A tryptophan on one of the target's helices offers a binder a broad, flat ring to lean against, among leucines, isoleucines and a scattering of polar side chains. Our target is an AbiJ N-terminal domain-containing protein from Enterobacteriaceae, possibly just one domain of it, and our binder is a nanobody. Nothing here has been measured: every structure and every outcome is a prediction.

The target reads: MLNKVSQINLAKILAEKFNEGDWQELFAVTDCEDVPEGLNQFYRHVHWDNPELKGVAIAAIESTLARDADNLSKIWALDNVQRFISIAILSYSMNKEHCESERAKKCFGSTSEKCK

Our starting nanobody, numbered sequentially along the chain, reads: QVQLQESGGGLVQAGGSLRLSCAASGSDVSKFAMGWYRQAPGKQREFVAISFLDTTKYAGSVKGRFTISRDNAKNTVYLQMNSLEPEDTAVYYCNVQIFFEDYWGQGTQVTVSA

Predicted complex (target, then binder):
């Protein structure tokens, strides 16, 4: 199970990068096409890139991942997801070495003096 | 639960070569980013190389000398290290990131003598 912070971060990446077709594909491969219907105007927010998009995307990803344990793997297998996540994954991977120890790797995302 | 096992470290003279291997077990890692990091005594752990999908990236200090490669059929990542220098002396760690979580090997020592 992906932890809540990671679910939110995934949803924010997809909200920034996904068009309507990308979202339709995600919900189709997870059998969760009803999820955006329950969020009222989900695809309108996607189309117009409205400020509400990140919030509805977080809700949509949380609902989809809660529906079936296998849905994370199905989402991860999508070519568009892999491509859009790769930028974030590579950036994180190349920068995480600034921490000095195995204990310090738990500081991911931290501005702590111990991680400098 | 994925487990990573590094091998191929050792003592080598400057100018020499080594090939590190990291075998993953417990999960298929072919769709995830795998990389190499190193930590010299008294220094921070630093990025060396990463492979994700069709993309590879290298630290500037090793570019042109080190090559990361993968054999997905063997669930294994390699680091070919050529033209080794004493400054390459470190413990080398394999990493895989699965669904935004990091998994680390125990490390393999590489020592480059003058």
């Amino acid at each position: 199970m992906l932890n809540k912070v990671s679910q939110i971060n995934l949803a924010k990446i997809l909200a920034e990068k996904f068009n309507e077709g990308d979202w339709q594909e995600l919900f189709a491969v997870t059998d969760c096409e009803d999820v955006p219907e329950g969020l009222n105007q989900f695809y309108r927010h996607v189309h117009w890139d409205n400020p509400e998009l990140k919030g509805v995307a977080i809700a949509a990803i949380e609902s989809t991942l809660a529906r079936d344990a296998d849905n994370l793997s199905k989402i991860w297998a999508l070519d568009n997801v892999q491509r859009f996540i790769s930028i974030a994954i590579l950036s994180y991977s190349m920068n995480k070495e600034h921490c000095e120890s195995e204990r310090a790797k738990k500081c991911f995302g931290s501005t702590s003096e111990k991680c400098k | 639960q994925v487990q990573l096992q590094e091998s191929g470290g050792g003592l080598v003279q400057a100018g020499g070569s080594l090939r590190l291997s990291c075998a993953a077990s417990g999960s298929d890692v072919s769709k995830f980013a795998m990389g190499w990091y190193r930590q010299a005594p008294g220094k921070q752990r630093e990025f060396v190389a990463i492979s994700f999908l069709d993309t590879t990236k290298y630290a500037g200090s090793v570019k042109g000398r080190f090559t990361i490669s993968r054999d997905n059929a063997k669930n294994t990542v390699y680091l070919q290290m050529n033209s080794l220098e004493p400054e390459d002396t470190a413990v080398y760690y394999c990493n895989v990131q699965i669904f935004f979580e990091d998994y680390w090997g125990q490390g393999t020592q590489v020592t480059v003598s003058a």

That tryptophan is Trp76. At the start, the binder's CDR1 rests against it, CDR2 covers the target's helix from Gln82 to Met94, and CDR3 reaches from the target's N-terminus across to Tyr92 and Lys96.

We begin in CDR3 with F100M and E101N, and the modelled interface improves. The binder's Phe100 sat among the target's Leu2, Ser6, Leu10, Trp76, Ile85 and Ile89. Now the pose shifts: neighbouring Phe99 takes over most of that patch, while Met100 lies against Ile13, Ala88 and Tyr92. Where Glu101 only grazed the target's Asn3, Asn101 hydrogen-bonds to Asn3 and Ser6 and touches Val5. The loop seems to gain by covering two hydrophobic patches and pairing its polar groups. We keep both swaps.

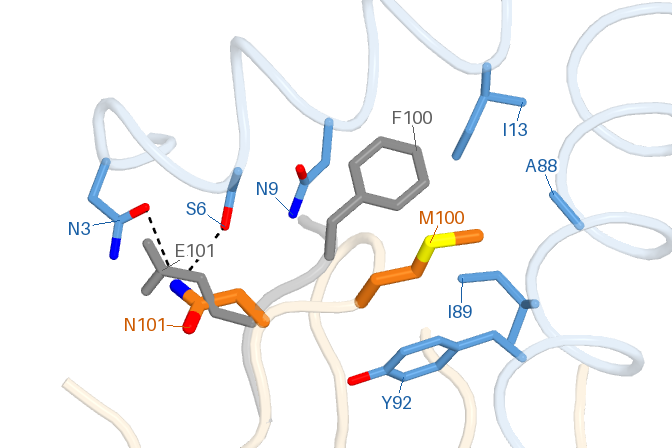
F100M and E101N near the target's Asn3, Ser6, Ile13 and Tyr92, with the old binder laid onto the new pose, old side chains gray, new ones orange and target residues blue. In every panel, a dashed line is a polar contact in that particular model; the description keeps to bonds found in a majority of the models.

With F99I and Y103W, also in CDR3, predicted affinity increases. Ile99 keeps the phenylalanine's contacts with the target's Leu2, Leu10 and Trp76 and its backbone hydrogen bond to Asn9, trading packing on Ser6 and Ile85 for Asn9. Position 103 only skims the target with either ring. A compact, branched side chain may fit the patch better, though the contacts show no obvious gain. Both swaps carry forward.

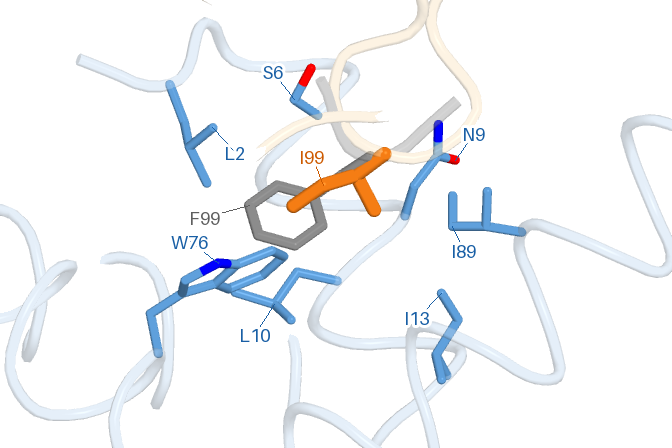
F99I beside the target's Leu2, Asn9, Leu10 and Trp76.

Next come Q97W and I98L in CDR3, and this variant is expected to be a much weaker binder. No reliable pose emerges. The binder's Gln97 had packed against the target's Tyr92 and hydrogen-bonded to Ser93, while Ile98 bonded to Ser6 through its backbone. Tryptophan may simply be too bulky here. We discard the pair.

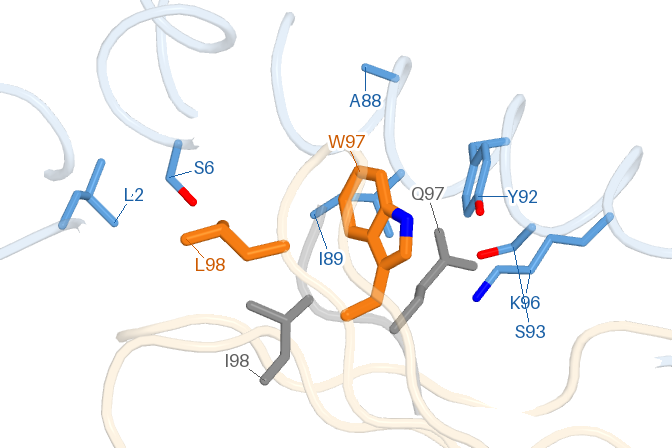
Q97W and I98L near the target's Ser6, Tyr92 and Ser93.

Try T55A in CDR2 with N95L in CDR3, and the modelled interface deteriorates. Alanine barely reaches the target's Leu90, where threonine packed, and leucine cannot make Asn95's hydrogen bond to the target's Lys96. Contacts elsewhere come and go, apparently without making up the loss.

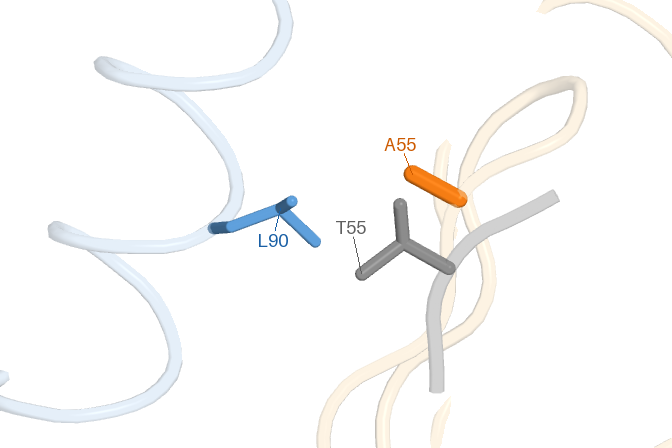
T55A next to the target's Leu90.

For F52N and L53P in CDR2, predicted affinity decreases sharply, and the model cannot place the binder with confidence. Phe52 had spanned the target's Trp76, Ile85, Ser86 and Ile89, with Leu53 against Gln82. Asparagine is a poor cover for such a greasy surface, and proline may distort the loop.

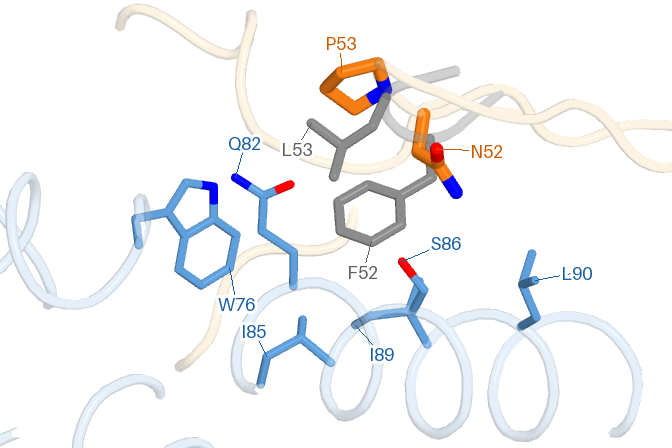
F52N and L53P near the target's Trp76, Gln82 and Ile89, with the variant laid onto the earlier pose.

The CDR3 pair M100F and D102E gives what we expect to be a weaker binder. Phe100 adds the target's Asn9 and Ile89 to its neighbours, along with Ile13. Glu102 preserves the aspartate's hydrogen bond to Tyr92 and salt bridge to Lys96. The contacts don't explain the decline, so touching more residues is no guarantee of a better fit.

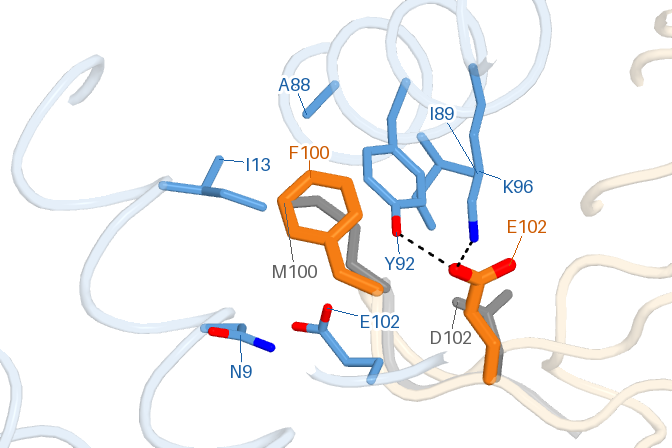
M100F and D102E by the target's Ile13, Ile89, Tyr92 and Lys96.

Now two tyrosines, F32Y in CDR1 and N101Y in CDR3: the modelled interface deteriorates badly. Position 32 loses its hold on the target's Trp76. Tyr101 still touches Asn3 and Val5, but the hydrogen bonds to Asn3 and Ser6 are gone. A small amide probably suits that polar spot better than a ring.

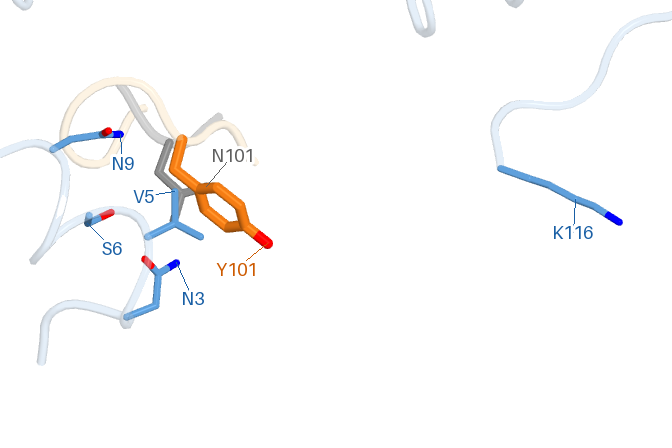
N101Y beside the target's Asn3, Val5 and Ser6.

Q97I and W103Y, both in CDR3, bring a large decrease in predicted affinity. Ile97 packs against the target's Tyr92 and Ser93 but cannot hydrogen-bond to the serine. Tyr103 gains a bond to Asn3, while the binder's framework loses contact with the target's Lys96 and Glu100. Both replacements for Gln97 have fared poorly, which suggests its amide matters, though neither came alone.

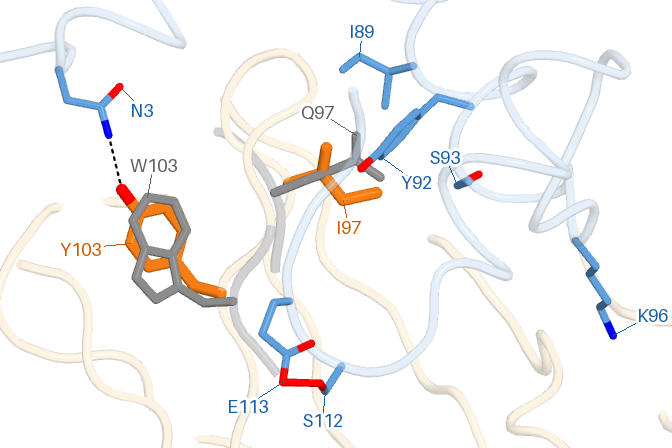
Q97I and W103Y near the target's Asn3, Tyr92 and Ser93.

With K31R in CDR1 and L53N in CDR2, the variant is expected to be a stronger binder. Arg31 stays against the target's Trp76, as lysine did, and adds a hydrogen bond to Ser73. Asn53 hydrogen-bonds to Gln82, which leucine merely touched. The binder's Met100 also gains a backbone bond to Asn9, although Arg45 loses its salt bridge to the target's Glu100. Giving polar residues polar partners plausibly helps, and this becomes the best design so far.

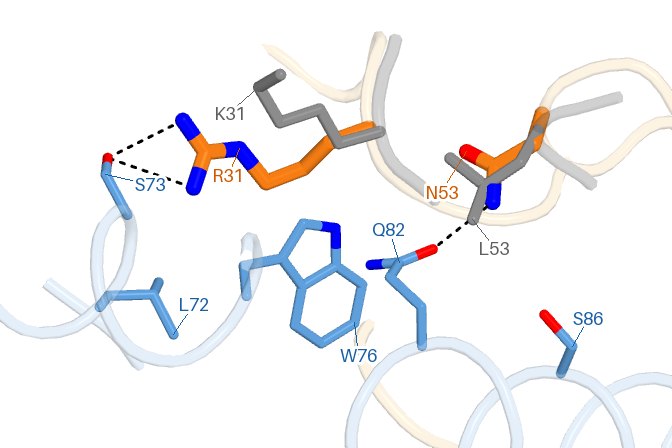
K31R and L53N with the target's Ser73, Trp76 and Gln82.

Then N53D in CDR2 and I98F in CDR3, and the modelled interface deteriorates markedly. Asp53 no longer engages the target's Gln82. Phe98 adds packing on Leu2, Ser6 and Trp76, but the pose moves, and the binder's Phe32 and Ile99 lose Trp76 and Leu2 respectively. The new ring may be displacing its own neighbours.

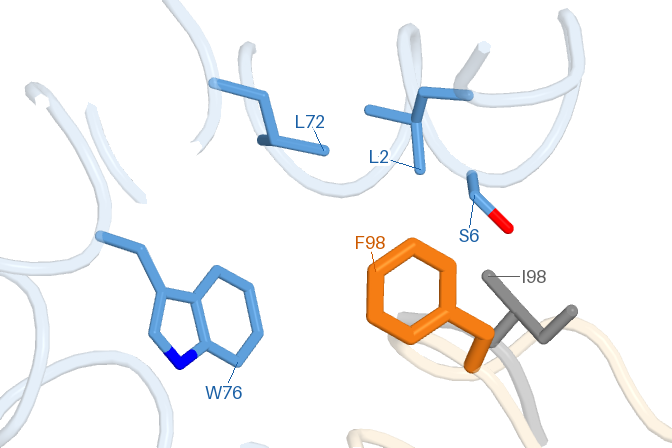
I98F among the target's Leu2, Ser6 and Trp76.

Predicted affinity decreases steeply with M100F and D102N in CDR3, which yield no dependable pose. Met100 had lain against the target's Ile13, Ala88 and Tyr92, and Asp102 had hydrogen-bonded to Tyr92. Phe100 did allow a pose earlier, beside glutamate, so suspicion falls on the lost charge at 102.

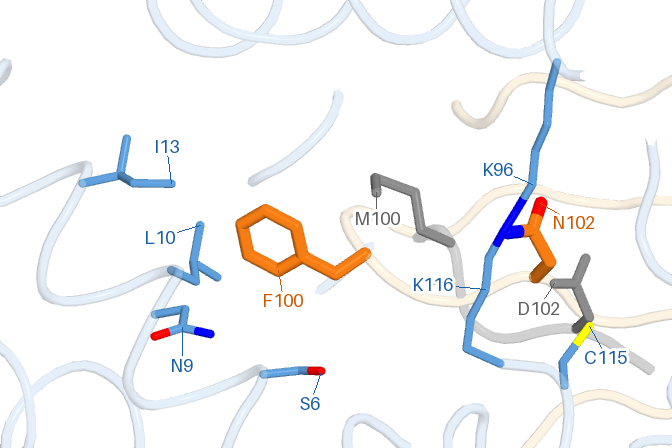
M100F and D102N with the target's Asn9, Ile13 and Lys96.

Combine N53Q in CDR2 with M100S in CDR3, and we expect a far weaker binder. The complex has no convincing arrangement. Serine is probably too small and polar for methionine's patch around the target's Ile13 and Ala88, and the longer glutamine may overshoot Gln82.

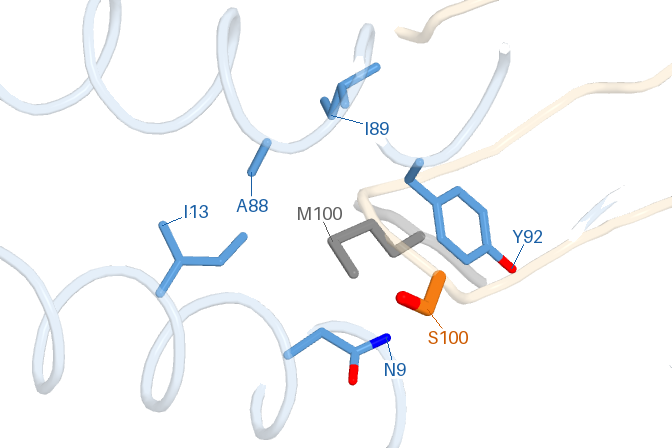
M100S near the target's Ile13, Ala88 and Tyr92, with the variant laid onto the earlier pose.

In CDR2, F52L with N53L makes the modelled interface deteriorate. Leu52 holds the target's Ser86 and Ile89 but falls short of Trp76 and Ile85, which the ring reached. Leu53 gives up the hydrogen bond to Gln82.

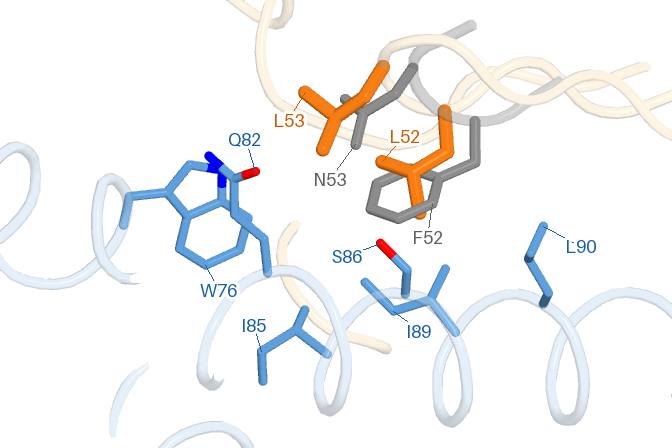
F52L and L53's introduction by N53L, beside the target's Trp76, Gln82, Ser86 and Ile89.

Pair F52L with N53S instead, and predicted affinity decreases against the best design so far. Leu52 picks up the target's Leu90 but again misses Trp76 and Ile85, and serine seems too short for Gln82. Being hydrophobic at 52 may not be enough without the reach.

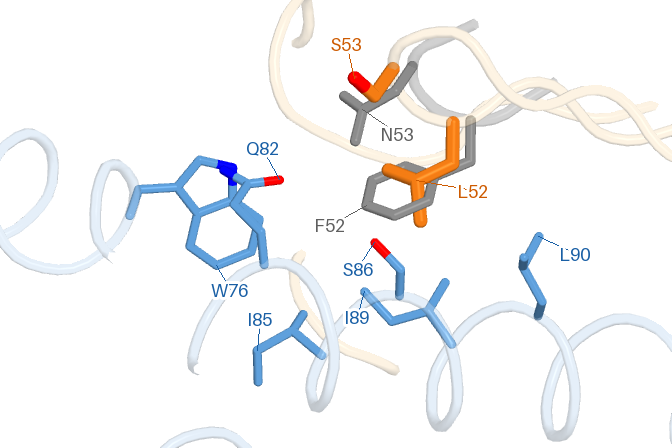
F52L and N53S beside the target's Trp76, Gln82, Ile89 and Leu90.

R31P in CDR1 and D102L in CDR3 are expected to make a much weaker binder. No trustworthy pose is found. Neither new side chain can hydrogen-bond as Arg31 did with the target's Ser73, or Asp102 with Tyr92.

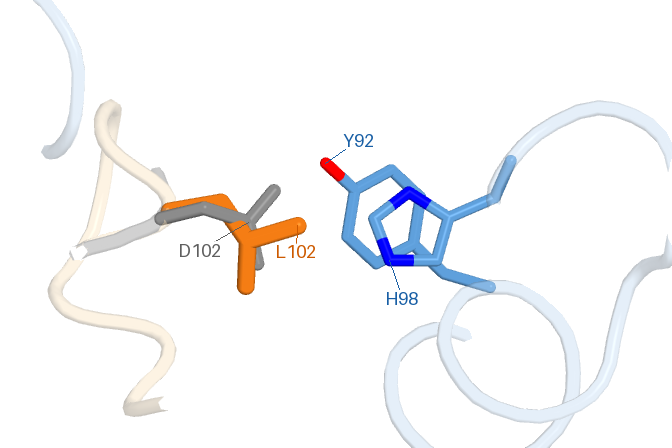
D102L near the target's Tyr92 and His98, with the variant laid onto the earlier pose.

With T55L in CDR2 and D102R in CDR3, the modelled interface deteriorates severely, leaving the binder's placement uncertain. Thr55 had only brushed the target's Leu90. The likelier trouble is at 102, where a long, positive side chain replaces the aspartate that bonded to Tyr92, not far from the target's Lys96.

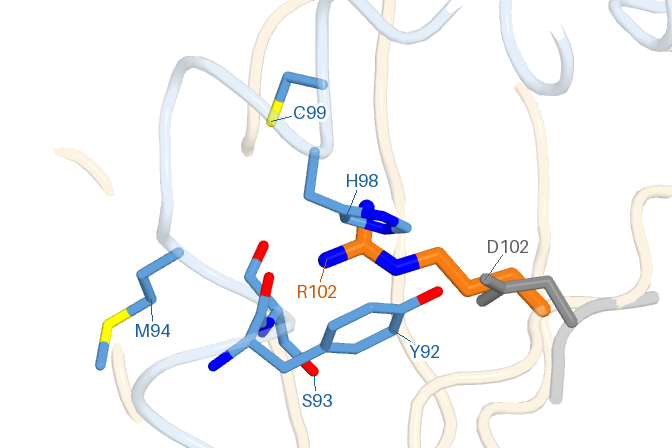
D102R near the target's Tyr92 and His98, with the variant laid onto the earlier pose.

R31I in CDR1 plus D102S in CDR3 gives a large decrease in predicted affinity, again without a settled pose. Isoleucine has no way to bond to the target's Ser73, and serine lacks aspartate's charge and reach toward Tyr92.

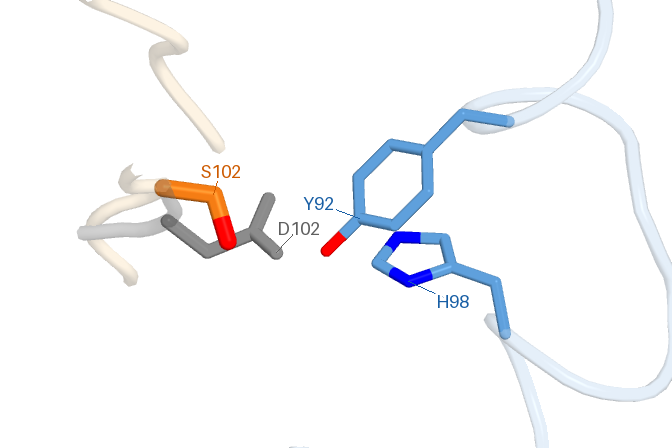
D102S near the target's Tyr92 and His98, with the variant laid onto the earlier pose.

For F52V in CDR2 with D102N in CDR3, we expect a far weaker binder. The model offers no credible pose. Valine probably cannot span the target's Trp76 to Ile89. And every variant lacking an acid at 102 has lost its pose, although each carried a second swap.

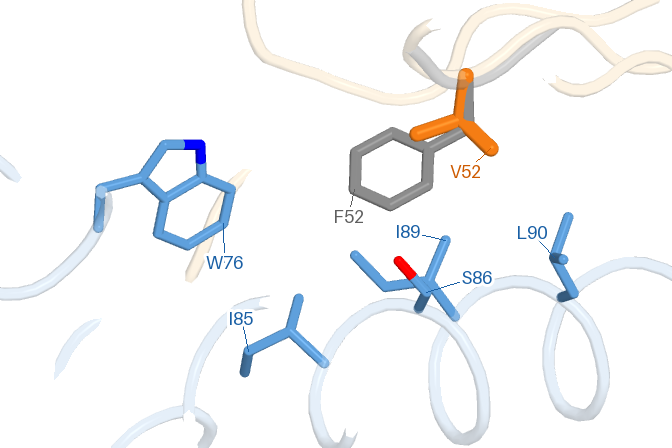
F52V near the target's Trp76, Ile85 and Ile89, with the variant laid onto the earlier pose.

So the best design overall carries K31R, L53N, F99I, F100M, E101N and Y103W. Its predicted affinity is greatly increased over the start, with moderate confidence in the modelled interface.

Its sequence is: QVQLQESGGGLVQAGGSLRLSCAASGSDVSRFAMGWYRQAPGKQREFVAISFNDTTKYAGSVKGRFTISRDNAKNTVYLQMNSLEPEDTAVYYCNVQIIMNDWWGQGTQVTVSA

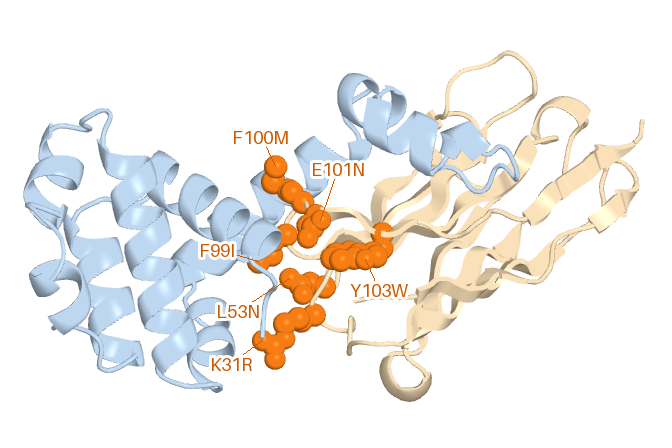
The final complex, with the target pale blue, the binder pale orange and side chains that differ from the start as orange spheres.

What does this target want? The swaps came in pairs, so single positions remain inferences, but the predictions favor a hydrophobic centre: phenylalanines at binder positions 32 and 52 and isoleucine at 99 around the target's Trp76, and methionine at 100 against Ile13, Ala88 and Tyr92. Around it they favor polar partners of the proper length: the binder's Arg31 for the target's Ser73, Asn53 for Gln82, Gln97 for Ser93, Asn101 for Asn3 and Ser6, and Asp102 for Tyr92. They argue against shrinking position 52, putting bulky rings at 97, 98 or 101, trading those hydrogen bonds for packing, and removing the negative charge at 102.